Researcher: Which surface of the target does this antibody Fv cover? The target is a putative NTP binding protein with a STAS domain, from Plesiomonas shigelloides.

Target sequence: MAERLLWRSEAAPHFALEGELDRETLLSLWPQREKLLPAGESVLDLSRLSRIDSAGLAFLMTLLVDAERRGSQCRLVQVPLAMQTLISLSNLTEIMAPYMPSGTN

Starting design: VH: QVQLVQSGAEVKKPGASVKVSCKAFGYTFEDYFVHWVRQAPGQGLEWVGWILIDLGYTNYAQKFQGRVTMTRDTSISTAYMELSRLRSDDTAVYYCARVDFVDGEDIIWGQGTMVTVSS VL: DIQMTQSPSSVSASVGDRVTIACRASESIFNEFNWYQQRPGKAPQLLIYAVTNLQSGVPSRFSGSGSGTDFTLTINSLQPEDFATYYCQQDMPFKLTFGGGTKLEIK

The predicted pose of the binder on its target:
Amino acid sequence: MAERLLWRSEAAPHFALEGELDRETLLSLWPQREKLLPAGESVLDLSRLSRIDSAGLAFLMTLLVDAERRGSQCRLVQVPLAMQTLISLSNLTEIMAPYMPSGTN
Amino acid sequence: QVQLVQSGAEVKKPGASVKVSCKAFGYTFEDYFVHWVRQAPGQGLEWVGWILIDLGYTNYAQKFQGRVTMTRDTSISTAYMELSRLRSDDTAVYYCARVDFVDGEDIIWGQGTMVTVSS
Amino acid sequence: DIQMTQSPSSVSASVGDRVTIACRASESIFNEFNWYQQRPGKAPQLLIYAVTNLQSGVPSRFSGSGSGTDFTLTINSLQPEDFATYYCQQDMPFKLTFGGGTKLEIK
């Protein structure tokens, strides 16, 4: 059975999120959301994220914010254009900036 | 039962401020955004802004920038909206709402707070 | 900012009629589009989410359609309880944008 959304633990502290992140698929990760990111620095690679909607962006933001409160610092890399567009349309550019490196993704 | 319970009706004079409270029950308050929406008598719904409860980040509609402040107290699961320099066209029912993006089924609305601004 | 324009602003209809309400977004939007029903003195209640999906407990006489910038709410065979004001709404967790409303009145 192919998963529509997959959270991958690469070589720690590197993680990847693959597939479709939306209102339906985020439910597979929601119960464990507080355990997805470790304490300390981590990297979440989004290069294989094929689809995202605004609910998916809200989930990611919740995940990053909650992890920061618990002492984690996660950096997003390879952020898709669709996600960058959603961030801009949602007026979240400044709020998301700490989690996103400048330059090319 | 998930619900939002708001403070009671307010009558204010022009130039004053009002602070409306919104107490959450039945869910993890920190996990969600709380939105504020108002409705003037006989008019449509107008978005005022949101607060991300966990870290207190806010986003306000342009019309309200400089006059609205949204805060929260997580120890009592309560969100607040304060509107300053009131004028008569601020007369409206003010709603708090939890936007549920997790299951996509419901926005949970408070019962509304009537704020009347009159000389 | 995205603007939502509803038409008509009001409509008079009889029980049993079919009514269609239109909503146009100023920019193309994804499937983040809802319809709300509001009875006098009450908070709005979600009717249809993600363009076409009926909220739990909503009768099948309600349907939604559309894509891009143009969206439609259809009520088949109106019932007395359907006379209310209807709002379209762009459902983004970060910004709620409502249409101006359509008041559905009994003829």

Modeller: It covers a mostly helical face that mixes hydrophobic and charged side chains. All structures and binding outcomes here are computed estimates, and none has been measured. Numbering is sequential along each chain; binder residues carry VH or VL, and the rest are the target's. Each candidate is built on and compared with the best so far, the working design.

Researcher: Would VH valine 102 to proline with VL methionine 92 to phenylalanine compromise the binder's hold?

Modeller: Yes, a weaker hold is predicted, so both are dropped. VH Val102 rests against Trp30, while VL Met92 has no consistent partner. The candidate cannot be placed reliably on the target, so no new contacts explain the loss.

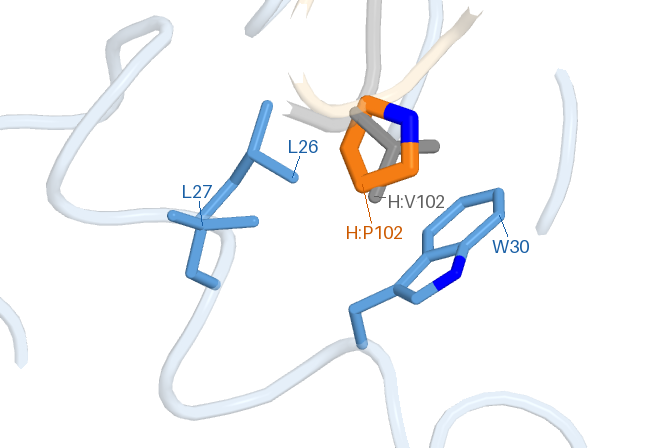
VH valine 102 to proline near Leu26, Leu27 and Trp30, with the old side chain gray, the new one orange and target residues blue. Here and below, any dashes link polar atoms that lie close in one sampled model; the description keeps to bonds found in a majority of the models.

Researcher: Should I expect VH leucine 55 to phenylalanine with VH glycine 104 to tyrosine to boost binding?

Modeller: No, expect about the same binding, and neither is kept. VH Phe55 extends the leucine's Val65 contact to Asp66 and Arg69. VH Tyr104 lies against Arg23 and Ala55, where glycine only grazes Arg23. Losing the salt bridge from VH Asp31 to Arg33 may offset these gains.

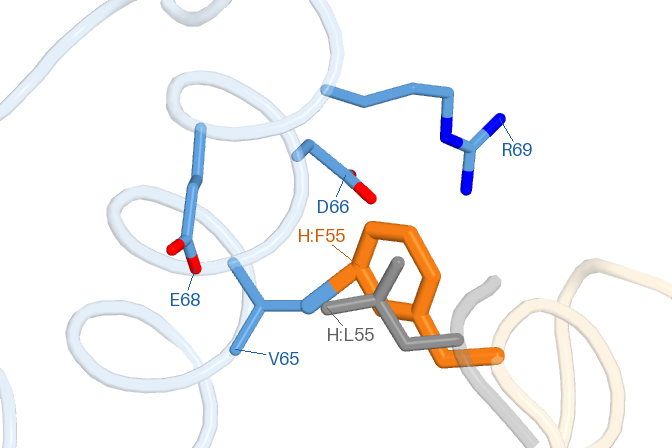
VH leucine 55 to phenylalanine beside Val65, Asp66 and Arg69.

Researcher: After VH leucine 55 to alanine and VL lysine 95 to glutamine, does binding go down?

Modeller: No, predicted binding goes up instead, and both enter the working design. VH Ala55 still meets Val65, and VL Gln95 brushes Leu89, where lysine has no steady partner. Less bulk or less positive charge might help, but the contacts give no clear explanation.

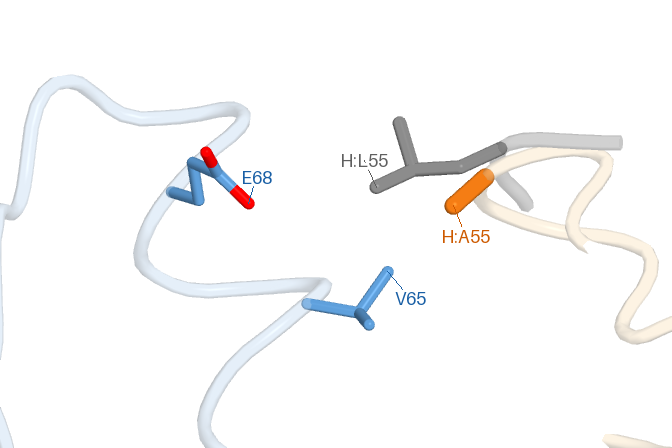
VH leucine 55 to alanine beside Val65 and Glu68.

Researcher: Does VH valine 102 to isoleucine with VH glycine 104 to leucine make this a weaker binder?

Modeller: Yes, weaker in the prediction, so neither stays. VH Ile102 keeps Trp30 and adds Leu27, and VH Leu104 presses closer to Arg23. However, VH Asp31 loses both Trp30 and Arg33, suggesting that the bulkier loop disturbs its neighbours.

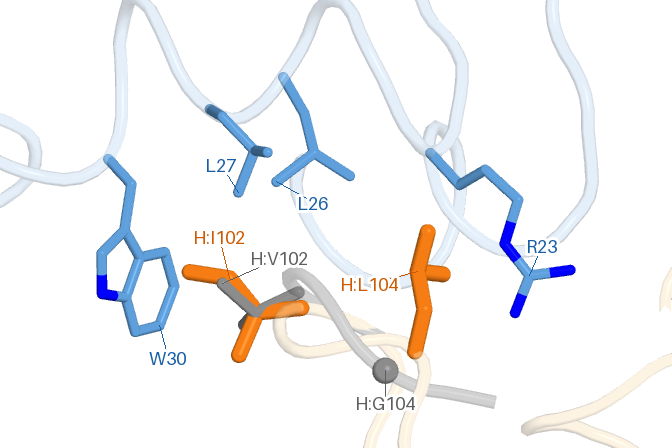
VH valine 102 to isoleucine and VH glycine 104 to leucine near Arg23, Leu27 and Trp30.

Researcher: Would VH phenylalanine 33 to histidine with VH asparagine 59 to leucine loosen the hold?

Modeller: Yes, the predicted hold is far weaker, and both are discarded. VH Phe33 sits against Met61, whereas histidine finds no lasting contact. VH position 59 skims Ser90 and Asn91 either way. A polar ring may suit that hydrophobic spot poorly, though the pair does not isolate it.

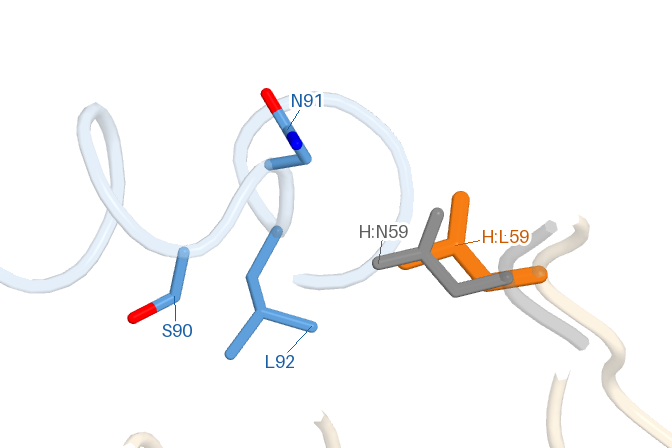
VH asparagine 59 to leucine beside Ser90, Asn91 and Leu92.

Researcher: Should I expect a boost from VH phenylalanine 101 to methionine with VH valine 102 to leucine?

Modeller: No, expect a steep decline; the working design stands. VH Phe101 nestles among Trp30, Ala55, Ala58 and Phe59, but methionine reaches only Leu26. VH position 102 also trades Trp30 for Leu27, so the loop appears to vacate a hydrophobic patch.

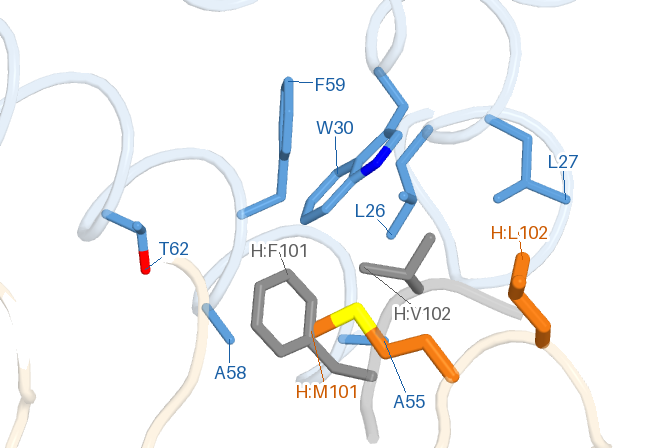
VH phenylalanine 101 to methionine and VH valine 102 to leucine near Leu26, Leu27, Trp30 and Phe59.

Researcher: With VH leucine 52 to phenylalanine and VH glutamate 105 to alanine, does binding fall?

Modeller: No, computed binding stays about level, and neither is adopted. VH Phe52 adds Met61 and Thr62 to the leucine's Val65 contact. VH Ala105 grazes Arg23, where glutamate has no stable contact. Why the extra packing brings no gain is unclear.

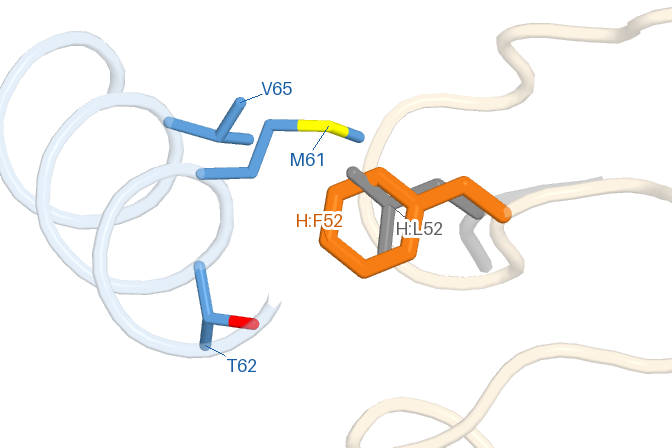
VH leucine 52 to phenylalanine beside Met61, Thr62 and Val65.

Researcher: Does VH tyrosine 57 to methionine with VL phenylalanine 94 to serine weaken the binder?

Modeller: Yes, it is predicted to be much weaker, so both are dropped. VH Tyr57 covers Val65 and Ile95, and VL Phe94 fits among Leu57, Ala58, Met61, Ser90 and Leu92. Removing both rings plausibly costs much buried surface, but the candidate's placement is too uncertain to confirm that.

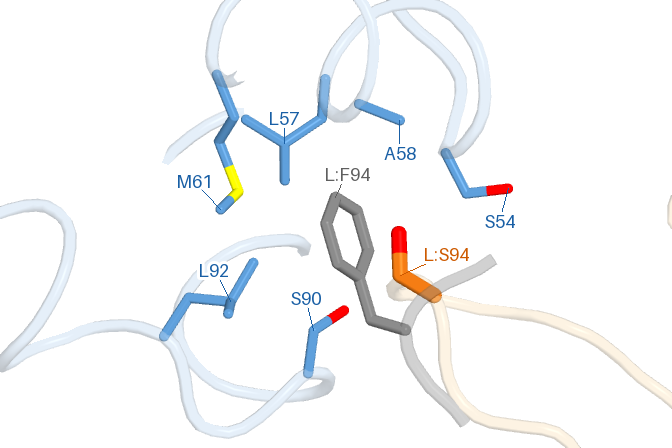
VL phenylalanine 94 to serine near Leu57, Met61 and Leu92, with the candidate laid onto the earlier design's pose.

Researcher: Would VH tyrosine 57 to asparagine with VH threonine 58 to histidine compromise the hold?

Modeller: Yes, the modelled hold weakens, and neither is kept. VH Asn57 loses Ile95 and scarcely reaches Val65, while VH position 58 only skims Ile95 before and after. A short polar side chain probably cannot cover this surface as a ring does.

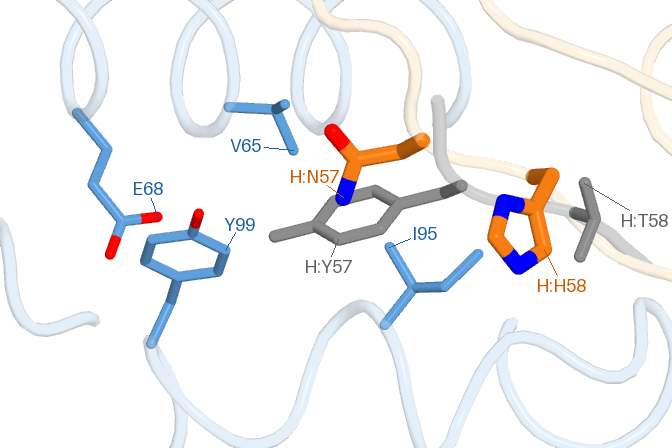
VH tyrosine 57 to asparagine and VH threonine 58 to histidine near Val65, Ile95 and Tyr99.

Researcher: Should I expect VH phenylalanine 101 to threonine with VH valine 102 to leucine to improve binding?

Modeller: No, expect little difference, so the working design stays. VH Thr101 leaves the phenylalanine's patch, but VH Leu102 keeps Trp30 and gains Leu26 and Phe59, and VH Asp103 also meets Trp30. The neighbours seem to compensate here, as they do not in the methionine candidate.

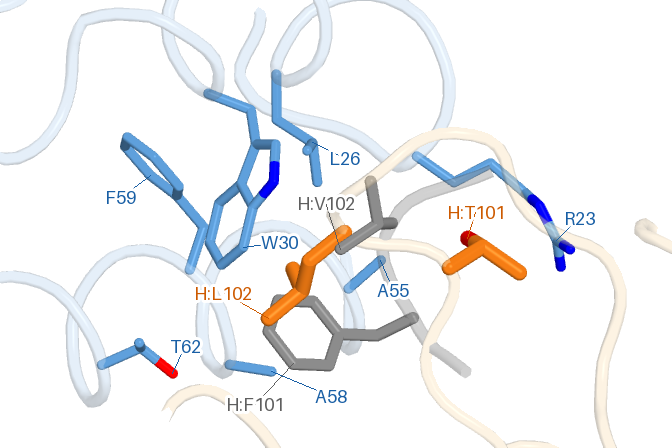
VH phenylalanine 101 to threonine and VH valine 102 to leucine near Leu26, Trp30 and Phe59.

Researcher: After VL glutamate 32 to valine and VL aspartate 91 to isoleucine, does binding go down?

Modeller: Yes, predicted binding drops sharply, and both are rejected. VL Glu32 hydrogen-bonds to Ser54, and VL Asp91 forms a salt bridge with Arg23. Afterwards, VL Val32 leans on Arg23 and VL Ile91 brushes Ser54. Losing those polar bonds apparently outweighs relieving any repulsion between VL Glu32 and Asp53.

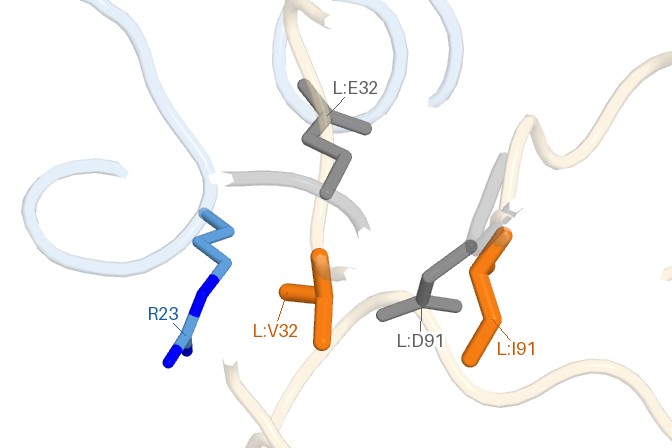
VL glutamate 32 to valine and VL aspartate 91 to isoleucine near Arg23, with the old binder laid onto the new pose.

Researcher: Does VH aspartate 31 to tyrosine with VL proline 93 to threonine make a weaker binder?

Modeller: Yes, weaker as modelled, so neither carries forward. VH Tyr31 gives up the aspartate's Trp30 contact and Arg33 salt bridge. VL position 93 moves from Ser54 and Ala58 to Leu89 and Ser90, gaining a backbone hydrogen bond. The lost charge pair is a plausible cause.

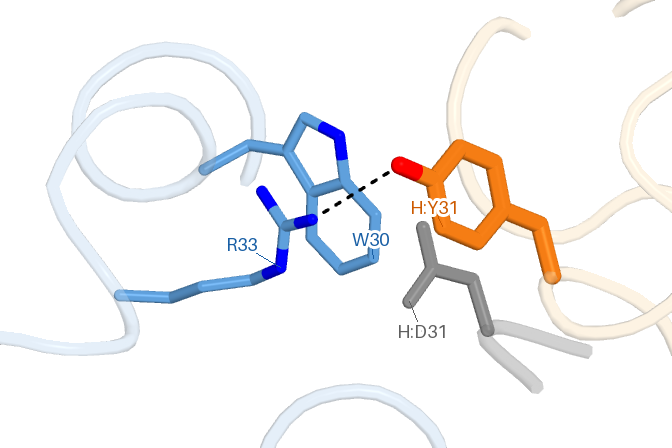
VH aspartate 31 to tyrosine beside Trp30 and Arg33.

Researcher: Would VH glycine 104 to leucine with VL methionine 92 to alanine compromise the hold?

Modeller: Yes, a looser hold is predicted, and both are dropped. VH Leu104 again settles against Arg23, VL Ala92 loses the methionine's contact with Ser54, and the salt bridge from VL Asp91 to Arg23 disappears. Hydrophobic contact with that arginine may be a poor substitute for pairing its charge.

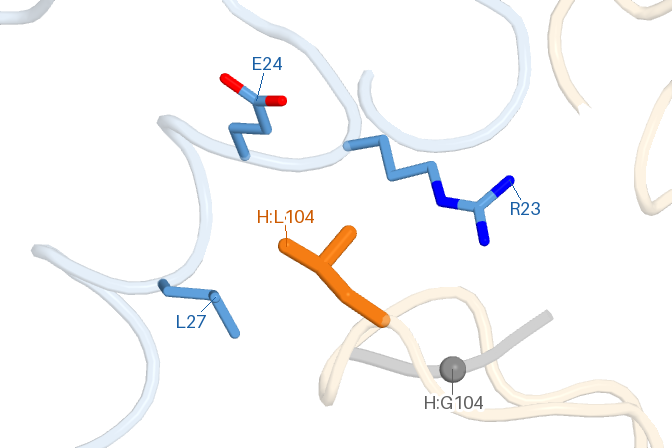
VH glycine 104 to leucine beside Arg23, Glu24 and Leu27.

Researcher: Should I expect VH aspartate 54 to lysine with VH tyrosine 57 to tryptophan to boost binding?

Modeller: Yes, a boost is predicted, and both join the working design. VH Asp54 pairs with Arg69 but lies near the like-charged Asp66. Lysine pairs with Asp66 instead, though close to Arg33, while VH Glu30 takes over Arg69. VH Trp57 keeps Val65 and Ile95 and adds Met61 and Tyr99. Charge matching, the broader ring or both could be responsible.

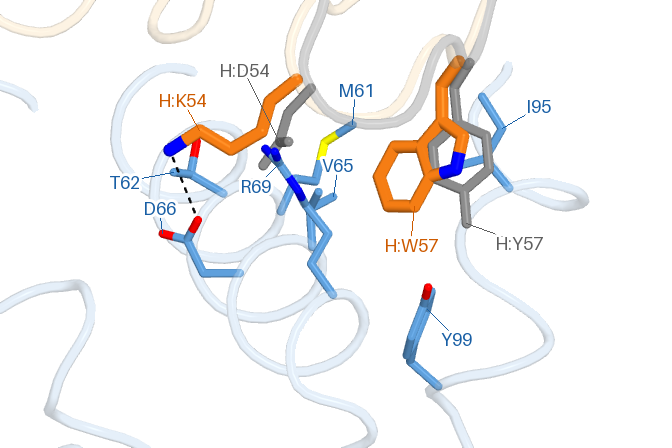
VH aspartate 54 to lysine and VH tyrosine 57 to tryptophan near Met61, Asp66, Arg69 and Tyr99.

Researcher: After VH tryptophan 50 to tyrosine and VL asparagine 31 to aspartate, does binding decline?

Modeller: Yes, computed binding falls a long way, so neither stays. VH Trp50 rests on Leu92, which tyrosine hardly reaches. VL position 31 swaps a faint contact with Asp53 for one with Arg51. Lost packing may be the cost, or added negative charge near Asp53.

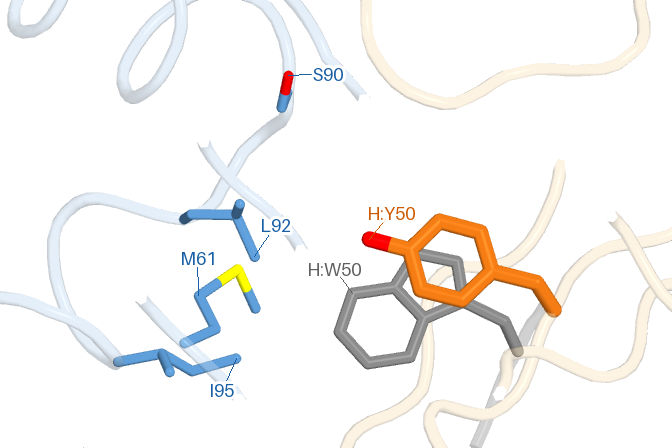
VH tryptophan 50 to tyrosine near Met61, Leu92 and Ile95.

Researcher: Does VH leucine 52 to methionine with VH valine 102 to isoleucine make this a weaker binder?

Modeller: No, a stronger one is predicted, and it becomes the working design. VH Leu52 by now only grazes Val65, whereas flexible methionine lies against Met61 and Val65. VH Ile102 retains Trp30. The added packing may help, but neither change is tested alone.

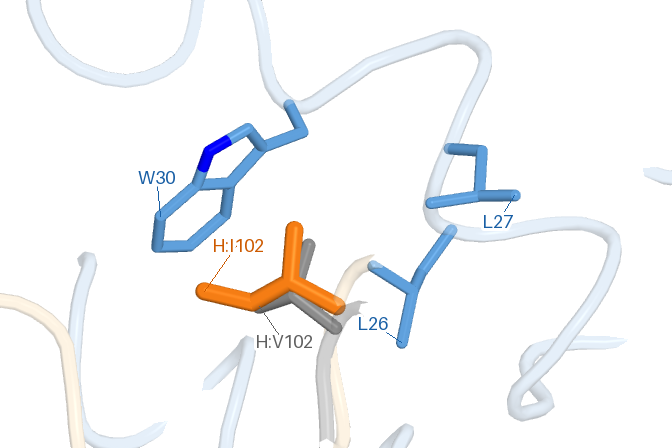
VH valine 102 to isoleucine beside Leu26, Leu27 and Trp30.

Researcher: Would VH isoleucine 53 to proline with VL proline 93 to threonine compromise the hold?

Modeller: Unlikely; the predicted hold stays about the same, and neither is kept. VH position 53 has no regular partner either way, and VL position 93 shifts from Ser54 to Leu89 and Ser90. This tolerance hints that the earlier loss involving VL Thr93 owes more to VH Tyr31, although the backgrounds differ.

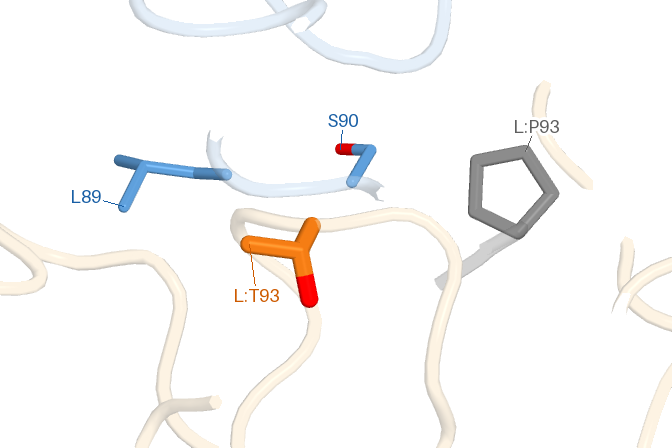
VL proline 93 to threonine beside Leu89 and Ser90, with the old binder laid onto the new pose.

Researcher: Which design is best overall?

Modeller: The one carrying VH Met52, VH Lys54, VH Ala55, VH Trp57, VH Ile102 and VL Gln95. It is predicted to bind far better than the start, with a confidently modelled interface.

Final design: VH: QVQLVQSGAEVKKPGASVKVSCKAFGYTFEDYFVHWVRQAPGQGLEWVGWIMIKAGWTNYAQKFQGRVTMTRDTSISTAYMELSRLRSDDTAVYYCARVDFIDGEDIIWGQGTMVTVSS VL: DIQMTQSPSSVSASVGDRVTIACRASESIFNEFNWYQQRPGKAPQLLIYAVTNLQSGVPSRFSGSGSGTDFTLTINSLQPEDFATYYCQQDMPFQLTFGGGTKLEIK

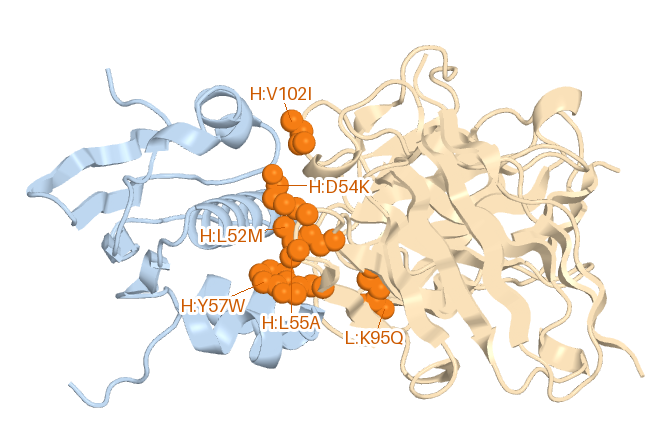
The whole final complex, with the target pale blue, the binder pale orange and side chains that differ from the start as orange spheres.

Researcher: What does this target want from a binder?

Modeller: Since the changes come in pairs, single-position preferences are inferences. The predictions favor large aromatics over the hydrophobic surface around Ala58, Met61, Leu92 and Ile95: VH Phe33, VH Trp50, VH Trp57 and VL Phe94. Beside Val65, they favor flexible VH Met52 and small VH Ala55. Trp30 and Phe59 want hydrophobic cover, which VH Phe101 and VH Ile102 supply, though another loop arrangement can serve.

Around that core, they favor matched charges: VH Asp31 with Arg33, VH Lys54 with Asp66, VH Glu30 with Arg69, and acidic VL positions 32 and 91 near Arg23 and Ser54. They argue against shrinking the aromatics without replacement cover, making those VL acids hydrophobic, placing leucine at VH position 104, or adding bulk at the price of a salt bridge.